# Fitting an antibody to a helical patch, swap by swap

The surface covered by this antibody was mostly helical, with a few loop residues and a mix of charged, polar and greasy side chains. It belonged to a dATP/dGTP diphosphohydrolase N-terminal domain-containing protein from Candidatus Campbellbacteria.

Target sequence: MERYQYARAVEKMMEAIPKEIGERKFHSEKHAYACSAEEKYAHCKYLLNNVLSLFDIGKKEKASRHLAFAQALLWTQSKFSIKELMEANMPDEAEFSEYK

Starting antibody Fv: VH: QVQLVQSGAEVKKPGASVKVSCKASGYTKFNNSVNWVRQAPGQGLEWMGLIVPNDGEPNYAQKLQGRVTMTTDTSTSTAYMELRSLRSDDTAVYYCARQDHLHYLEYWGQGTLVTVSS VL: DIQMTQSPSSLSASVGDRVTITCKASQNIGNYLGWYQQKPGKAPKRLIYSASKLESGVPSRFSGSGSGTEFTLTISNLQPEDFATYYCQQIFGASFTFGQGTKLEIK

Binder residues are marked HC (heavy chain) or LC (light chain), and unmarked residues are the target's. Numbering runs sequentially along each chain. Every structure and every verdict on binding was computed, not measured. A script made each variant from the best design so far, called the reference.

## HC Y27->N and HC S33->Y

These swaps removed one aromatic ring from CDR-H1 and added another. The starting antibody could not be placed reliably on the target, so the old contacts were unknown. The pair was predicted to weaken binding. Its placement was also uncertain, leaving no structural explanation.

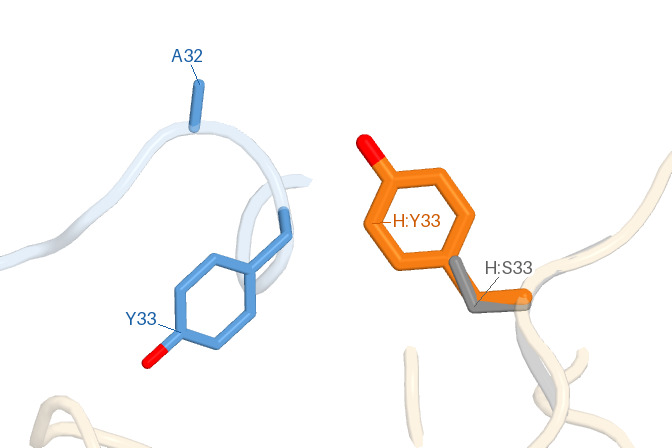
HC S33->Y near target A32 and Y33, with the old binder laid onto the new pose, the old side chain gray, the new one orange and target residues blue. Only one of the repeated predictions is pictured each time, with dashes for its possible hydrogen bonds; the text follows the consensus of the predictions, so the two can differ.

## HC S33->K and HC D55->S

Adding a lysine to CDR-H1 and removing an aspartate from CDR-H2 made the loops more positive, again at positions with no known partners. The variant scored below the reference. It too lacked a trustworthy binding mode, and the starting design stayed.

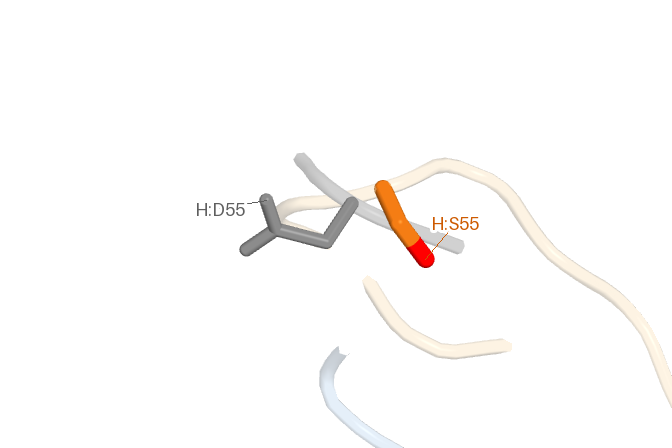
HC D55->S, with the old binder laid onto the new pose and no target residue close enough to draw.

## HC K29->S and HC D55->E

Still without known contacts, a long CDR-H1 lysine shrank to serine, and the CDR-H2 acid grew by one carbon. This combination was predicted to strengthen binding and became the reference.

The antibody now had a well-defined position. HC S29 rested against Y46, while HC E55 lay along L54 and I57 and formed salt bridges with K59 and K62. Glutamate's reach plausibly suited lysines beside a greasy patch, and serine may have fitted more easily by Y46, but neither swap could be credited alone.

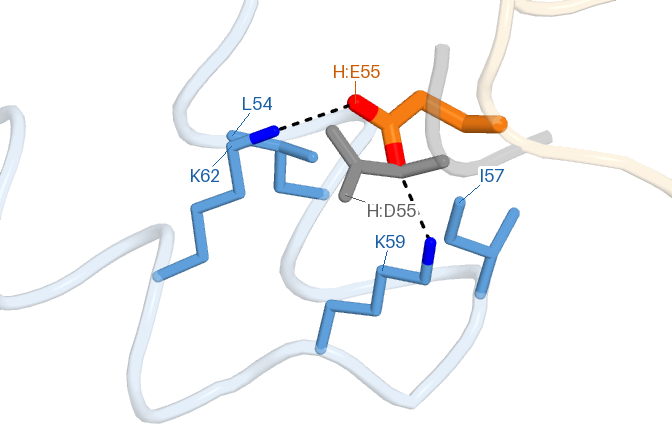
HC D55->E with target L54, I57, K59 and K62.

## HC P58->A

This CDR-H2 proline made no lasting contact with the target. Replacing it was computed to be unfavorable. The alanine found no partner either, but other residues shifted: HC S29 traded Y46 for a hydrogen bond to E23, HC N54 bonded to Y46, and HC E57 met I57. Proline's rigidity may have helped shape the loop, though the contacts did not explain the loss.

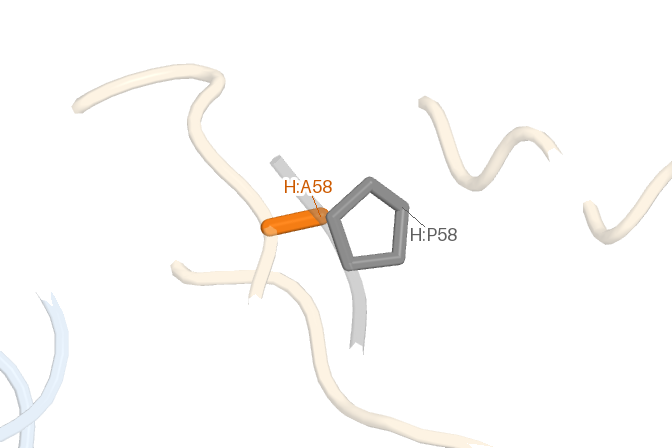
HC P58->A, with no target residue within drawing distance.

## HC H101->L and HC L102->I

In CDR-H3, HC H101 sat against V10 and M14, and HC L102 against E11. Swapping both was expected to reduce affinity sharply, and the model could no longer settle on a placement. Leucine looks reasonable beside valine and methionine, but it lacks histidine's flat, polar ring. Isoleucine, meanwhile, branches closer to the backbone than leucine. Either difference could have spoiled the fit.

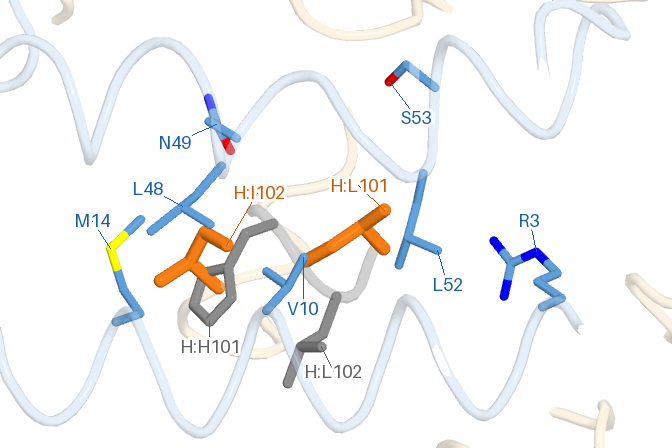
HC H101->L and HC L102->I with target R3, V10, M14, L48, N49, L52 and S53.

## HC S29->F and HC N31->S

Both original residues touched Y46, and HC N31 also hydrogen-bonded to its backbone and leaned on N50. The calculation disfavored the pair.

HC F29 found no stable partner. HC S31 stayed against Y46 and made a backbone hydrogen bond to N50, but the bond to Y46 was gone. That loss, or phenylalanine's bulk, may have outweighed new contacts from HC F30 to Y46, LC Y32 to A7 and LC S50 to E11.

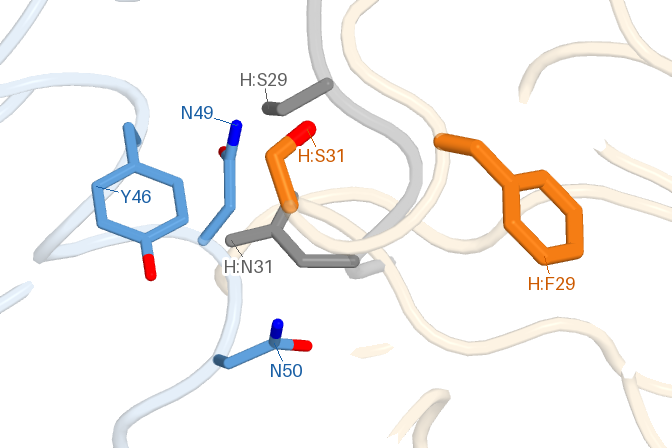
HC N31->S and HC S29->F with target Y46, N49 and N50.

## HC N32->F

HC N32 nestled against N49 and hydrogen-bonded to it. Phenylalanine here scored far below the reference, and the complex lost its defined arrangement. As a lone swap, it pointed squarely at this position: a large ring with no hydrogen-bonding groups probably could not replace a small amide in a close polar contact.

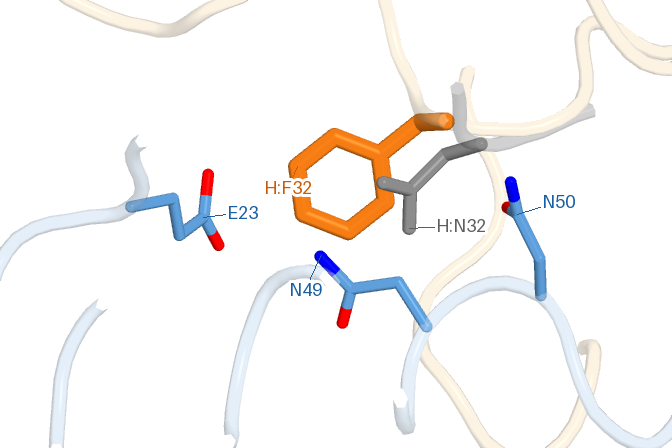
HC N32->F with target E23, N49 and N50.

## HC V52->Q

This CDR-H2 valine lay against S53. Glutamine was predicted to weaken binding greatly, with no dependable placement remaining. A compact nonpolar residue likely suited the narrow space against the helix, where a longer amide would need both room and hydrogen-bond partners.

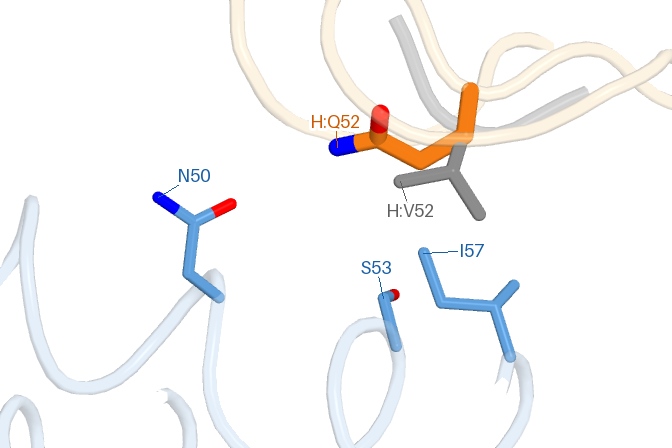
HC V52->Q with target N50, S53 and I57.

## HC S29->G and HC S33->F

Of these serines, HC S29 touched Y46 and HC S33 hydrogen-bonded to S53. Replacing them was computed to be highly unfavorable. The antibody's position became uncertain, perhaps because phenylalanine crowded S53 while removing its partner, or because glycine loosened the loop.

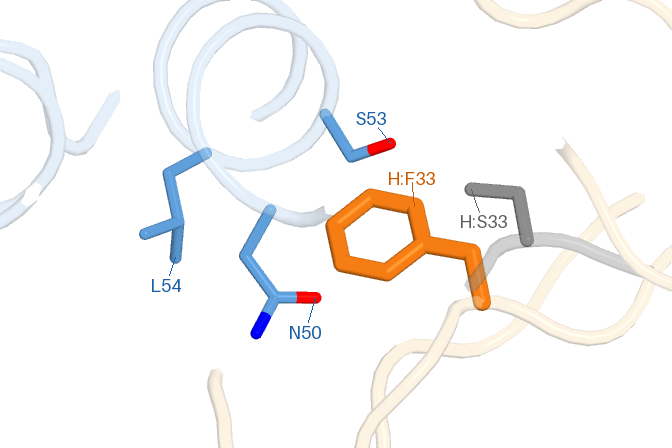
HC S33->F with target N50, S53 and L54.

## LC A94->T

This CDR-L3 alanine had no persistent contact with the target. Threonine was favored by the calculation and carried forward. It made no lasting contact either, so the interface offered no direct explanation. An effect of its branched side chain on loop shape was one possibility.

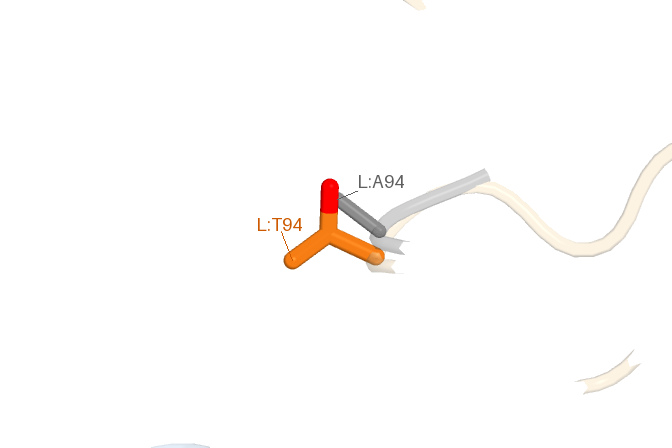
LC A94->T, with no target residue near enough to show.

## HC S29->A and HC H101->L

In the updated reference, HC S29 touched Y46 and hydrogen-bonded to the backbone of K25, while HC H101 still covered V10 and M14. The variant scored far lower and could not be positioned reliably.

Both variants containing HC L101 had now suffered large losses, casting suspicion on that swap. It was never tested alone, however, and alanine also removed the serine's hydroxyl.

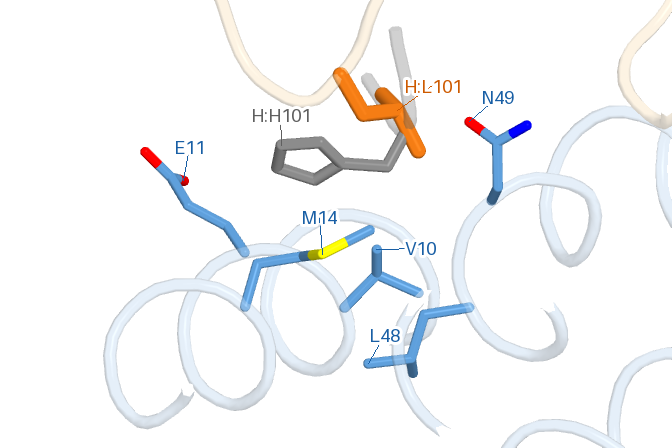
HC H101->L with target V10, E11, M14, L48 and N49.

## HC H103->S and LC G30->L

HC H103 hydrogen-bonded to R3 and S53 and leaned on L52, whereas LC G30, in CDR-L1, only grazed E98. Together, the swaps were expected to enhance affinity, and both entered the reference.

HC S103 kept just the bond to R3, while LC L30 settled against Y4 and Y99. Elsewhere, HC T28 bonded to the backbone of E23, HC V52 reached I57, and HC E55 lay against K62. Leucine probably supplied useful nonpolar contact with the tyrosine rings, and serine may have let the antibody sit closer. Their contributions were not separated.

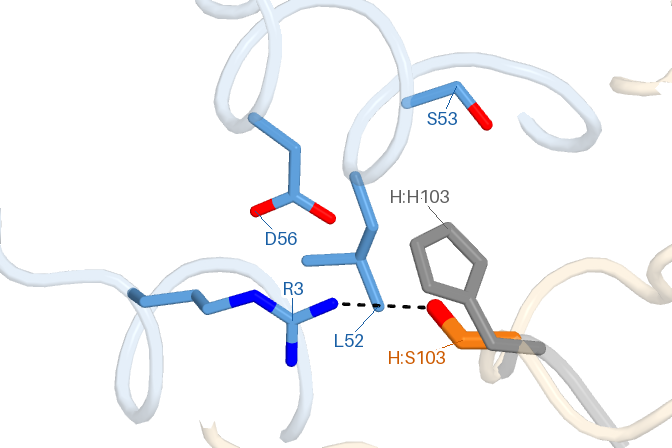
HC H103->S with target R3, L52, S53 and D56.

## HC R98->N and HC S103->Q

At the base of CDR-H3, HC R98 formed a salt bridge with E23, and further along HC S103 bonded to R3. Changing both was predicted to weaken binding.

HC Q103 kept R3, added a hydrogen bond to D56 and touched L52, but the short, neutral HC N98 lost hold of the target. The missing salt bridge may have cost more than glutamine returned.

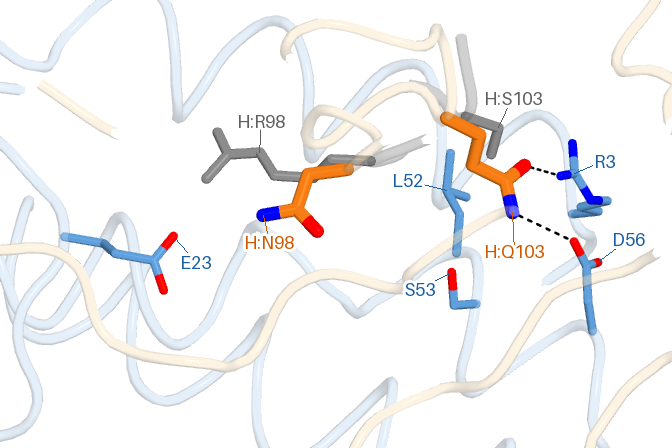
HC S103->Q and HC R98->N with target R3, E23, L52, S53 and D56.

## HC E55->H and LC Y32->R

HC E55 paired with K59 and K62 beside L54, and LC Y32 rested on Y4 and A7. The variant scored about level with the reference, which was retained.

HC H55 gave up the salt bridges but still touched L54 and K62, hydrogen-bonding to the latter. LC R32 left Y4, kept A7 and formed a salt bridge with E11. HC N31 gained a bond to N50, LC F92 a backbone bond to R3, and HC L102 a contact with A7, while HC S29 left Y46. Gains and losses apparently balanced.

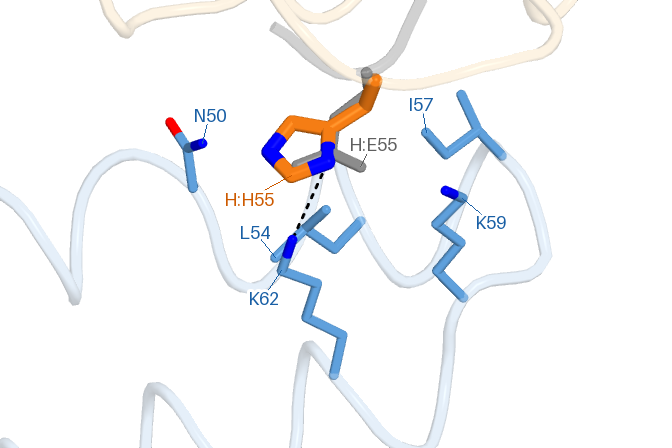
HC E55->H with target N50, L54, I57, K59 and K62.

## HC N31->S and LC L30->N

HC N31 touched Y46 and bonded to its backbone, and LC L30 lay against Y4 and Y99. This pair was disfavored by the calculation.

Although similar to leucine in size, polar LC N30 held neither tyrosine. HC S31 again exchanged the Y46 hydrogen bond for a backbone bond to N50. HC T28 also lost E23, while HC E55 gained a backbone bond to K59. Either swap could have caused the decline.

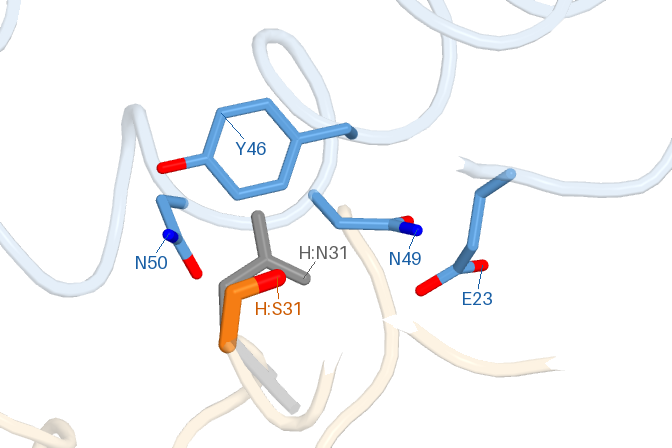
HC N31->S with target E23, Y46, N49 and N50.

## What this target wants from a binder

The best design carried HC K29->S, HC D55->E, HC H103->S, LC G30->L and LC A94->T. It scored far above the start, with a confidently predicted interface.

Final sequence: VH: QVQLVQSGAEVKKPGASVKVSCKASGYTSFNNSVNWVRQAPGQGLEWMGLIVPNEGEPNYAQKLQGRVTMTTDTSTSTAYMELRSLRSDDTAVYYCARQDHLSYLEYWGQGTLVTVSS VL: DIQMTQSPSSLSASVGDRVTITCKASQNILNYLGWYQQKPGKAPKRLIYSASKLESGVPSRFSGSGSGTEFTLTISNLQPEDFATYYCQQIFGTSFTFGQGTKLEIK

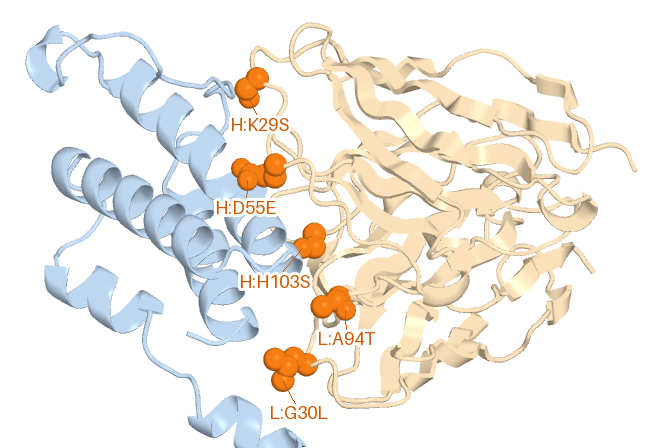
The final complex, with the target pale blue, the binder pale orange and side chains that differ from the start as orange spheres.

Along the helix from Y46 to I57, the predictions favored compact side chains: serine and asparagine at HC 29 and HC 31 beside Y46, asparagine at HC 32 for N49, and valine at HC 52 against S53 and I57. HC S33 and HC Q99 supplied hydrogen bonds to S53.

Around the N-terminal helix, the favored design placed the HC H101 ring on V10 and M14, a small hydroxyl from HC S103 by R3, nonpolar LC L30 against Y4 and Y99, and LC Y32 on Y4 and A7. Complementary charges joined HC R98 to E23, LC K53 to E11, and HC E55 to K59 and K62, although histidine was tolerated at HC 55 alongside LC R32. Away from direct contact, the calculation preferred HC P58 and LC T94 to alanine.

The predictions argued most clearly against a bulky ring at HC 32 and a longer polar side chain at HC 52. Aromatics at HC 29 or HC 33, serine at HC 31, leucine at HC 101, asparagine at LC 30 and loss of HC R98 also appeared in disfavored variants, though always with a second swap.